Side-chain recognition between a minibinder and a Paceibacterota response regulator

The target, a response regulator transcription factor from a Paceibacterota bacterium (possibly a single domain of it): MKKIMIIEDDKELQEMYKINFELAGYKVFQEMDGLEGISTIVDKKPDVILLDINMPNMDGFEFLKVMKNNTSINIPVIVCSDMSDKKTYDKSIEAGAISFLLKVDYSGKELVEKVDRIIKGIDL

The starting minibinder, 81 residues long: SKELLKLFYANSQKVLDEVANNPGITFDEVFERIFSLAIEQVDEGFTEEEIRAEKEHMYEIFQFLYGDNFPETLEERRAAQ

Computed backbone of the complex, before any changes:
């Protein structure tokens, strides 16, 4: 069973993500900010992280920096963002995200399918 | 505890800035200072056993945050001052 952690402060999005990823057979961990995400990584060791950039407390770029600086953990981070500008994309990739997805481009089911393909590409 | 985690992180930012110019301070000494401040500030009654468990968990988080790049972390803090 693959474990996904979703770091997103919008409760309606979190519920939609939870439903769709659980239907696809994922175990889902949900956190509202990056700091809580760090604690869950230590405790639960997810296989993949879906990350929103705009969050309270520890924002997504701070979270990505922490993941990049930790050389003993190799968990792929996929950014899922409302922001479409090239600077946000470039900063996310430079900070170590393996992919950058626009929220508007994916339904819940389409997002799960996209995440599945991304993870399989890393495994293969 | 979520309250303790938030206090721990906030104190980490403060303490790292305070010790940035101390080349002799160790990773563990910085952790002990941060944890002591956080546990004094938290509005929860912890037993001695609970404090020990929380300290072990916070140390794992501290290692995750700073363990691989502690000298660089201090250097960044110095440069930002």

The site is mostly helical. Target residues L35, I38, V42, M58, V66 and I73 supply its nonpolar surface, accompanied by the polar S39, N57, N69 and N70 and the acidic E31, D33, E36, D43 and E62. From helix 1 of the starting binder, L5 and Y9 rest against target L35. From helix 3, H57 and I61 meet target S39, while F64 and L65 cover target I38 and V66. Binder D68, in the following loop, hydrogen-bonds to target T71.

All structures and binding effects described here come from computation, not measurement. Each variant is made from, and compared with, the best design so far, called the parent sequence.

(1) The replacement L5Y, in helix 1, sharply reduces predicted binding. Leucine lies against target L35, whereas the tyrosine variant cannot be placed reliably on the target. There are no new contacts to inspect, but a plausible inference is that the long phenolic side chain does not fit where a compact aliphatic one does.

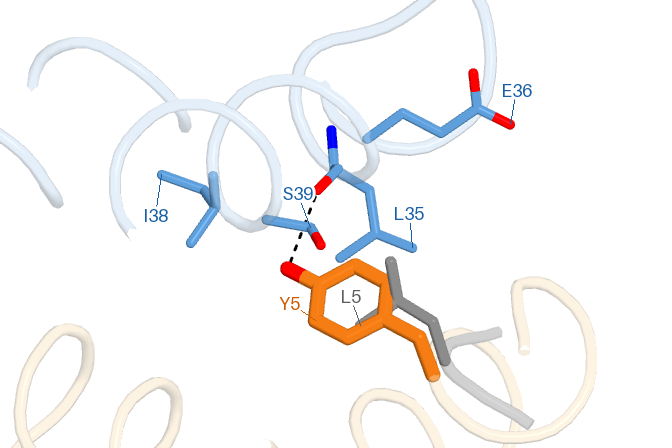
Binder replacement L5Y beside target L35, E36, I38 and S39, with the old side chain in gray, the new one in orange and the target residues in blue. Dashes in these pictures mark polar contacts in a single prediction; the text goes by what most predictions agree on, which may be fewer bonds.

(2) With F64L and L65F in helix 3, the variant ranks worse. At position 64, leucine keeps target I38, N70 and I73 but gives up the ring's contacts with I41, V42, V66 and M67. The new F65 adds target L35 and M58, while binder Y9 loses M58. Either the reduced coverage at 64 or competition from the ring at 65 could be responsible.

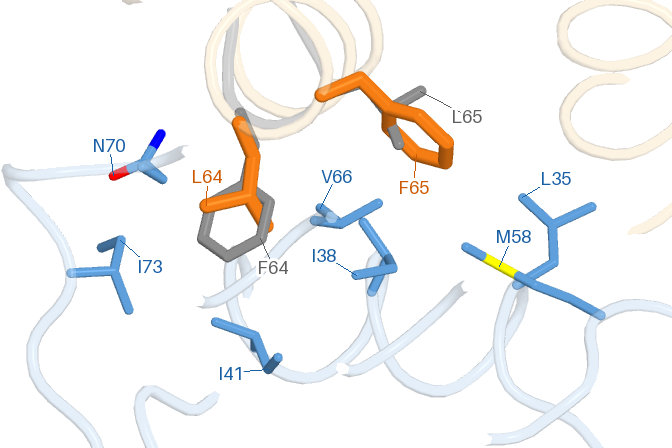
Binder replacements F64L and L65F among target L35, I38, I41, M58, V66, N70 and I73.

(3) K2N, near the start of helix 1, leaves predicted binding essentially unchanged. Lysine only grazes target E36, and asparagine forms a hydrogen bond to it. The bond may simply offset the loss of a positive charge near an acidic surface. The parent sequence keeps K2.

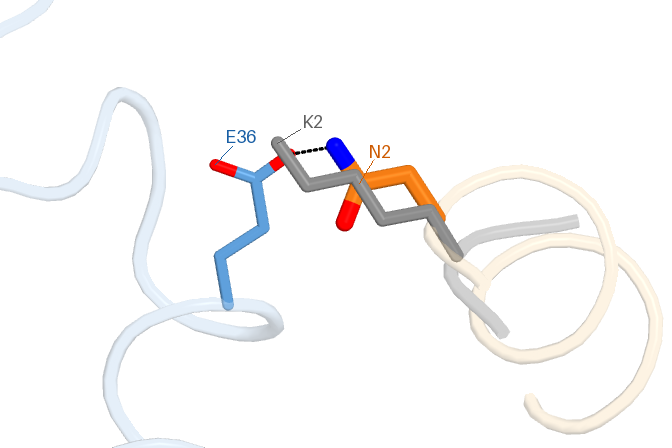
Binder replacement K2N next to target E36.

(4) Combining L5Y with the loop replacement D68Q gives a variant that underperforms badly in silico. In the parent sequence, L5 touches target L35 and D68 bonds to the backbone and side chain of target T71. The variant yields no dependable complex. L5Y alone has the same effect, so little can be learned here about glutamine.

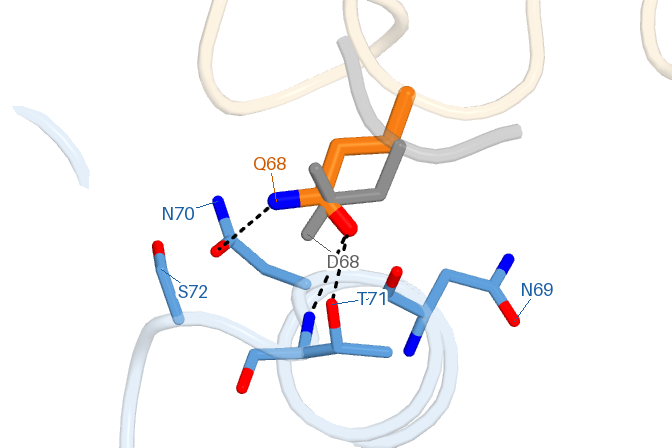
Binder replacement D68Q with target N69, N70, T71 and S72.

(5) K6R in helix 1 and I61A in helix 3 together rank far worse. K6 has only a glancing contact with target L35, while I61 sits against target S39, and the variant's binding mode is uncertain. Trimming isoleucine to a methyl group may leave a gap under helix 3, although an effect of the arginine cannot be excluded.

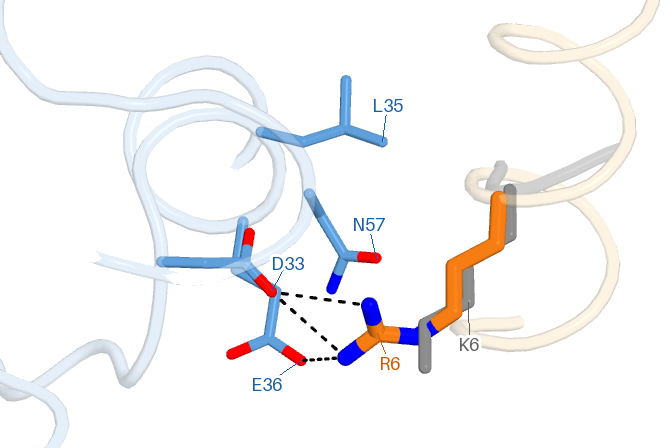
Binder replacement K6R near target D33, L35, E36 and N57.

(6) The single replacement I61V outperforms the parent sequence in silico. Valine preserves the contact with target S39, and binder H57, one helical turn away, now packs against target S39 and V42. Removing one carbon while retaining the β-branch probably lets this stretch of helix settle more closely. I61V is carried forward.

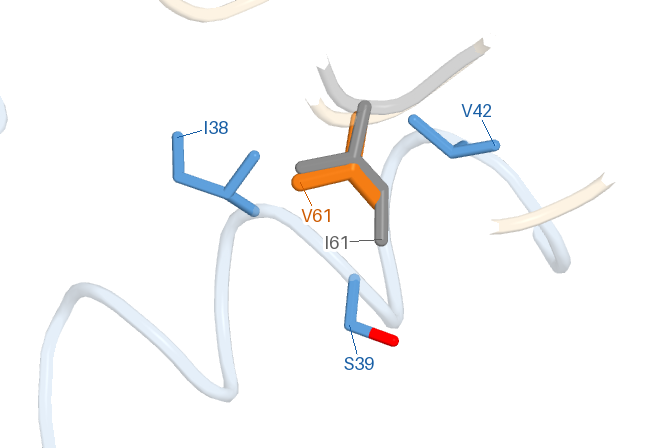
Binder replacement I61V facing target I38, S39 and V42.

(7) When L5Y is paired with L65Y, predicted binding is greatly reduced. In the current parent sequence, L5 nestles among target L35, E36 and S39, and L65 touches target V66. No credible arrangement emerges for the variant. Tyrosine at position 5 is again a sufficient explanation, which leaves the effect of Y65 unknown.

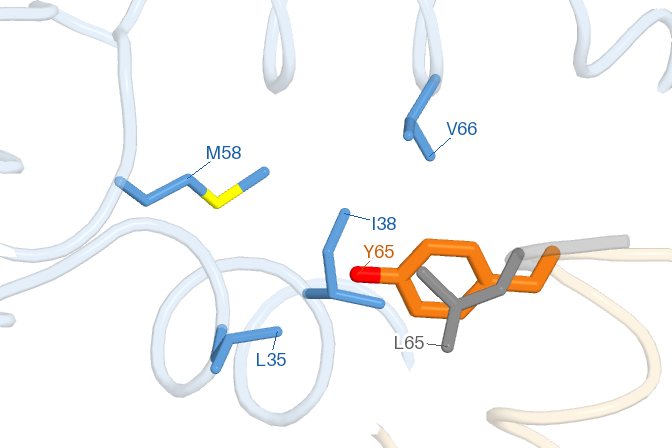
Binder replacement L65Y with target L35, I38, M58 and V66.

(8) The variant carrying K2R and V61I ranks worse. Arginine keeps the packing against target E36 and adds a salt bridge to it. Isoleucine still meets target S39, but binder H57 loses its packing against target S39 and V42 and a hydrogen bond to D43. This mirrors variant 6 and suggests that the larger residue at 61 holds H57 away, at a cost the new ion pair does not repay.

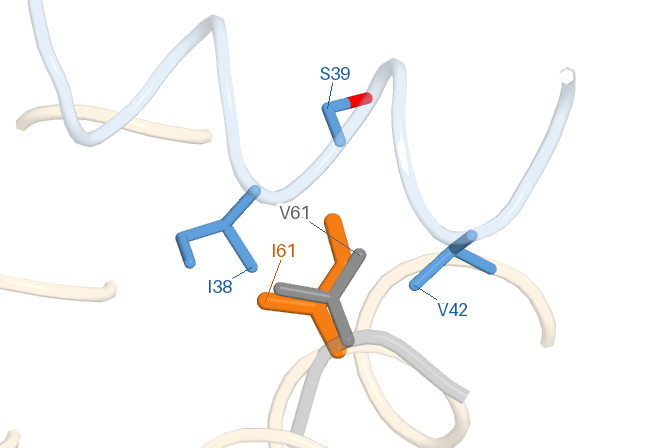
Binder replacement V61I opposite target I38, S39 and V42.

(9) F64R together with D68E reduces predicted binding severely. F64 normally spreads across a largely nonpolar patch that includes target I38, V42, V66 and I73, while D68 holds target T71. The variant has no well-defined bound position. The cost of burying a guanidinium charge in that patch is a likely cause, though the longer acid at 68 is not tested separately.

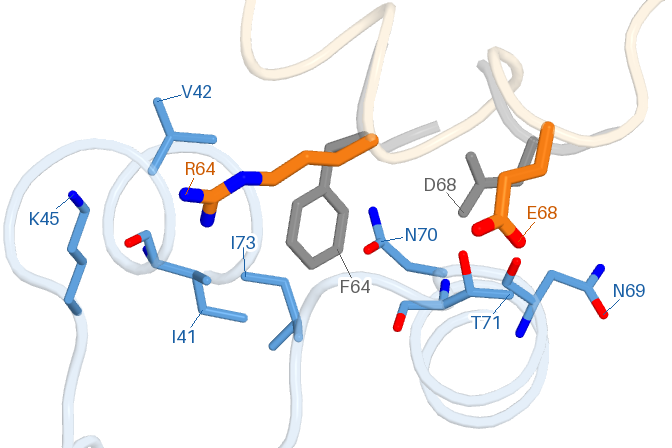
Binder replacements F64R and D68E, laid onto the pose of the parent sequence, with target I41, V42, K45, N69, N70, T71 and I73.

(10) With F64L and D68N, predicted binding is improved. Leucine again covers less than phenylalanine, retaining target I38, N70 and I73 and the backbone hydrogen bond to N70. At 68, the bonds to target T71 give way to bonds with target N70 and the backbone of target N69. Elsewhere, binder K2 gains a salt bridge to target E36, Y9 loses a hydrogen bond to target E62, and L65 draws back from target V66. A neutral amide, able both to donate and to accept hydrogen bonds, may suit this polar edge better than a carboxylate. Neither replacement is isolated, however, and both enter the parent sequence.

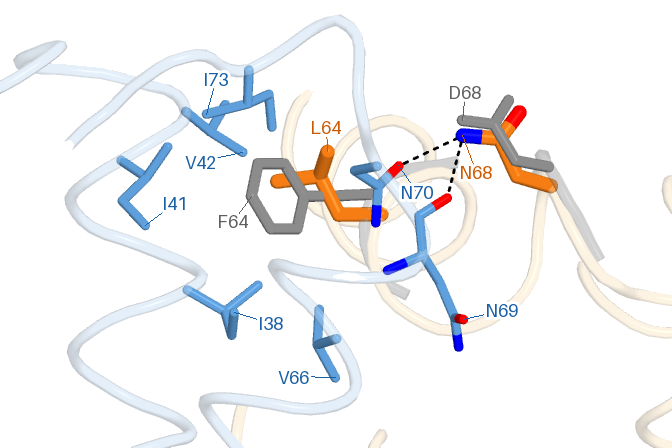
Binder replacements F64L and D68N amid target I38, I41, V42, V66, N69, N70 and I73.

(11) K6H and N68Q produce a variant that ranks better. Where lysine only brushes target L35 and N57, histidine lies against L35, E36 and N57 and hydrogen-bonds to target D33. Glutamine exchanges the hydrogen bonds of N68 for packing on target N69 and N70, and binder K2 adds a salt bridge to target E31. A compact polar ring seems well matched to the mixed surface around position 6, but the gain belongs to the pair, and both are kept.

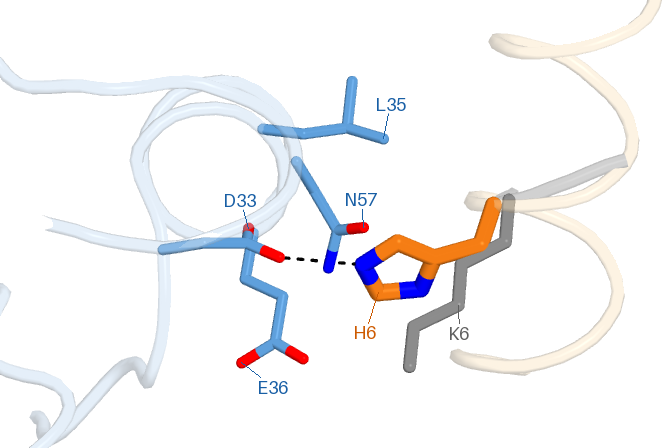
Binder replacement K6H alongside target D33, L35, E36 and N57.

(12) L65I makes no appreciable difference to predicted binding. Leucine skims target L35, M58 and V66, while isoleucine makes firmer contact with M58. At the same time, binder Q68 loses its packing on target N70. These small changes may cancel, and L65 stays.

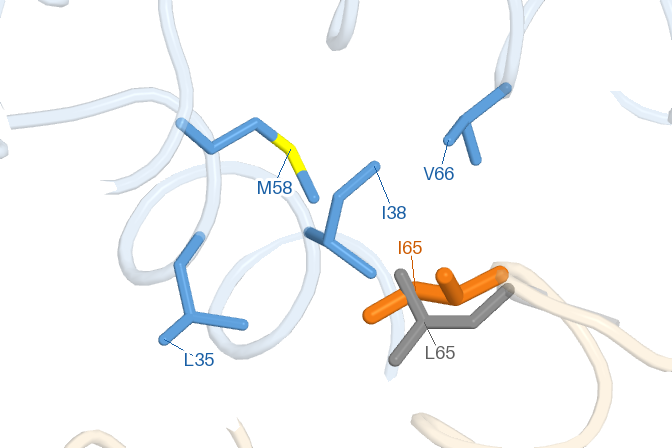
Binder replacement L65I near target L35, I38, M58 and V66.

(13) The L64D and L65M variant underperforms by a wide margin in silico. Aspartate hydrogen-bonds to target N70 and still touches I73, but the contact with I38 is gone. Methionine reaches target I38 and V66, binder Q68 gains hydrogen bonds to target T71, and binder K2 loses its salt bridge to target E31. The likeliest reading is that stripping water from a carboxylate beside nonpolar residues costs more than the added contacts return, although methionine may share in the loss.

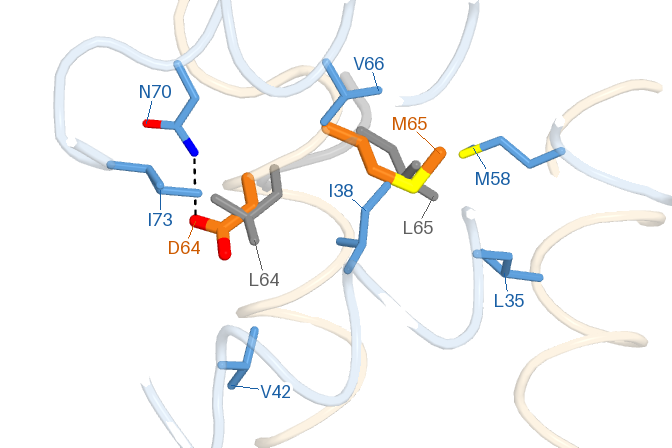
Binder replacements L64D and L65M with target L35, I38, V42, M58, V66, N70 and I73.

(14) Pairing L65I with E75A, in helix 4, leaves the ranking about level. As in variant 12, I65 meets target M58 and binder Q68 lets go of target N70. Position 75 has no persistent contact with the target as either glutamate or alanine, which is consistent with its charge mattering little. Neither replacement is retained.

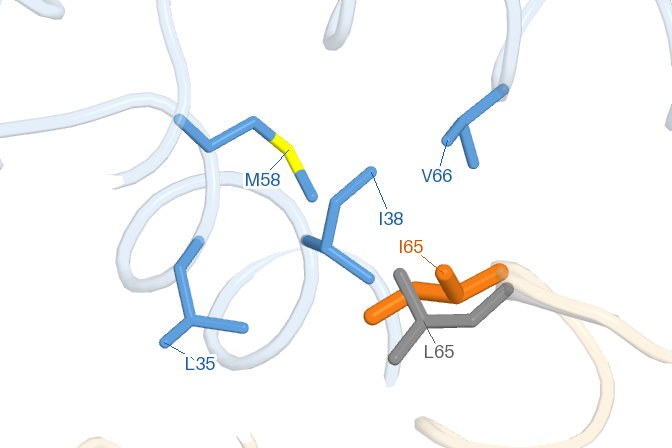
Binder replacement L65I, as found in this variant, beside target L35, I38, M58 and V66.

(15) After F62L in helix 3 and Q68N in the loop, predicted binding is effectively unchanged. Neither residue at 62 engages the target steadily. Asparagine at 68 trades glutamine's packing for a hydrogen bond to the backbone of target N69. Unless F62L masks a difference, the two amides are about equivalent, which points indirectly to H6 as the main contributor in variant 11. The parent sequence stands.

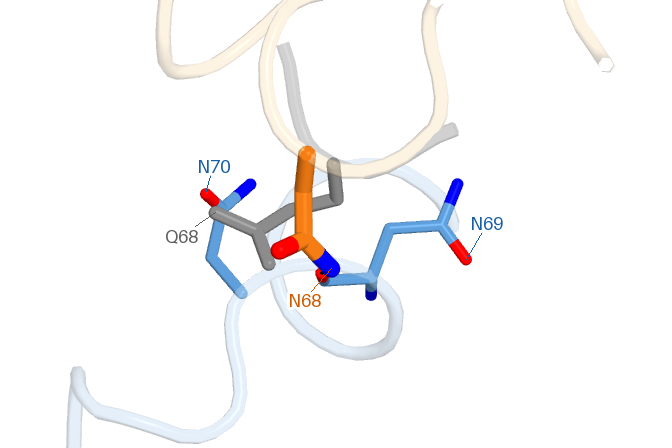
Binder replacement Q68N next to target N69 and N70.

(16) A variant with H6N and V61W ranks far worse. It removes the histidine that bonds to target D33 and the valine that rests on target S39, and no trustworthy model of the complex results. Since even isoleucine underperforms valine at 61, an indole probably crowds the interface. Loss of the histidine ring may add to the penalty.

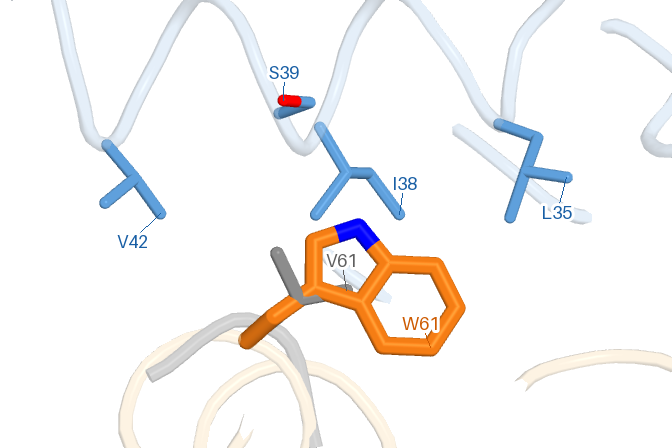
Binder replacement V61W with target L35, I38, S39 and V42.

The best design overall is variant 11, which carries K6H, I61V, F64L and D68Q relative to the start. It ranks far better than the starting binder, and its interface is predicted with confidence.

Its sequence: SKELLHLFYANSQKVLDEVANNPGITFDEVFERIFSLAIEQVDEGFTEEEIRAEKEHMYEVFQLLYGQNFPETLEERRAAQ

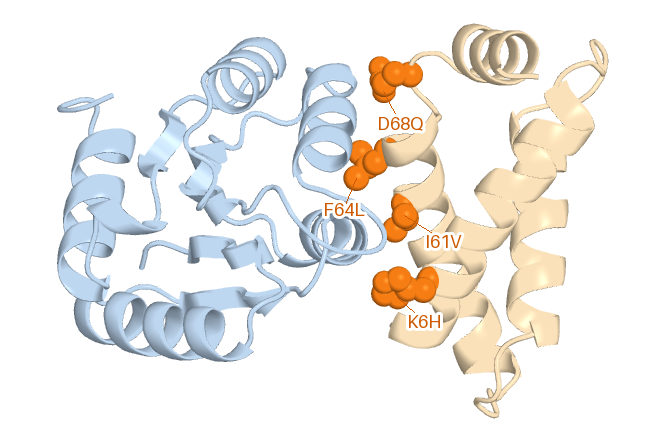
The whole final complex, with the target in pale blue, the binder in pale orange and the side chains that differ from the start as orange spheres.

The predictions favor a binder that meets this target with helices 1 and 3. On helix 1, they favor leucine at 5, against target L35, E36 and S39. Beside it, H6 bonds to target D33, and Y9, which is never varied, covers target L35 and M58. K2 pairs with target E31 and E36, although asparagine serves about as well in the starting design.

On helix 3, the preferred residue at 61 is the small, branched valine, which appears to let H57 lie against target S39 and V42. Position 64 calls for a hydrophobic side chain over target I38 and I73, and leucine suffices when accompanied by a neutral amide at 68, next to target N69 and N70. Position 65 accepts leucine or isoleucine, and positions 62 and 75 appear tolerant.

The clearest thing to avoid is tyrosine at 5. On the evidence of paired replacements, the predictions also disfavor a charge of either sign at 64 and a very small or very bulky residue at 61. Added hydrogen bonds or salt bridges do not rescue predicted binding in the variants that disturb this central packing.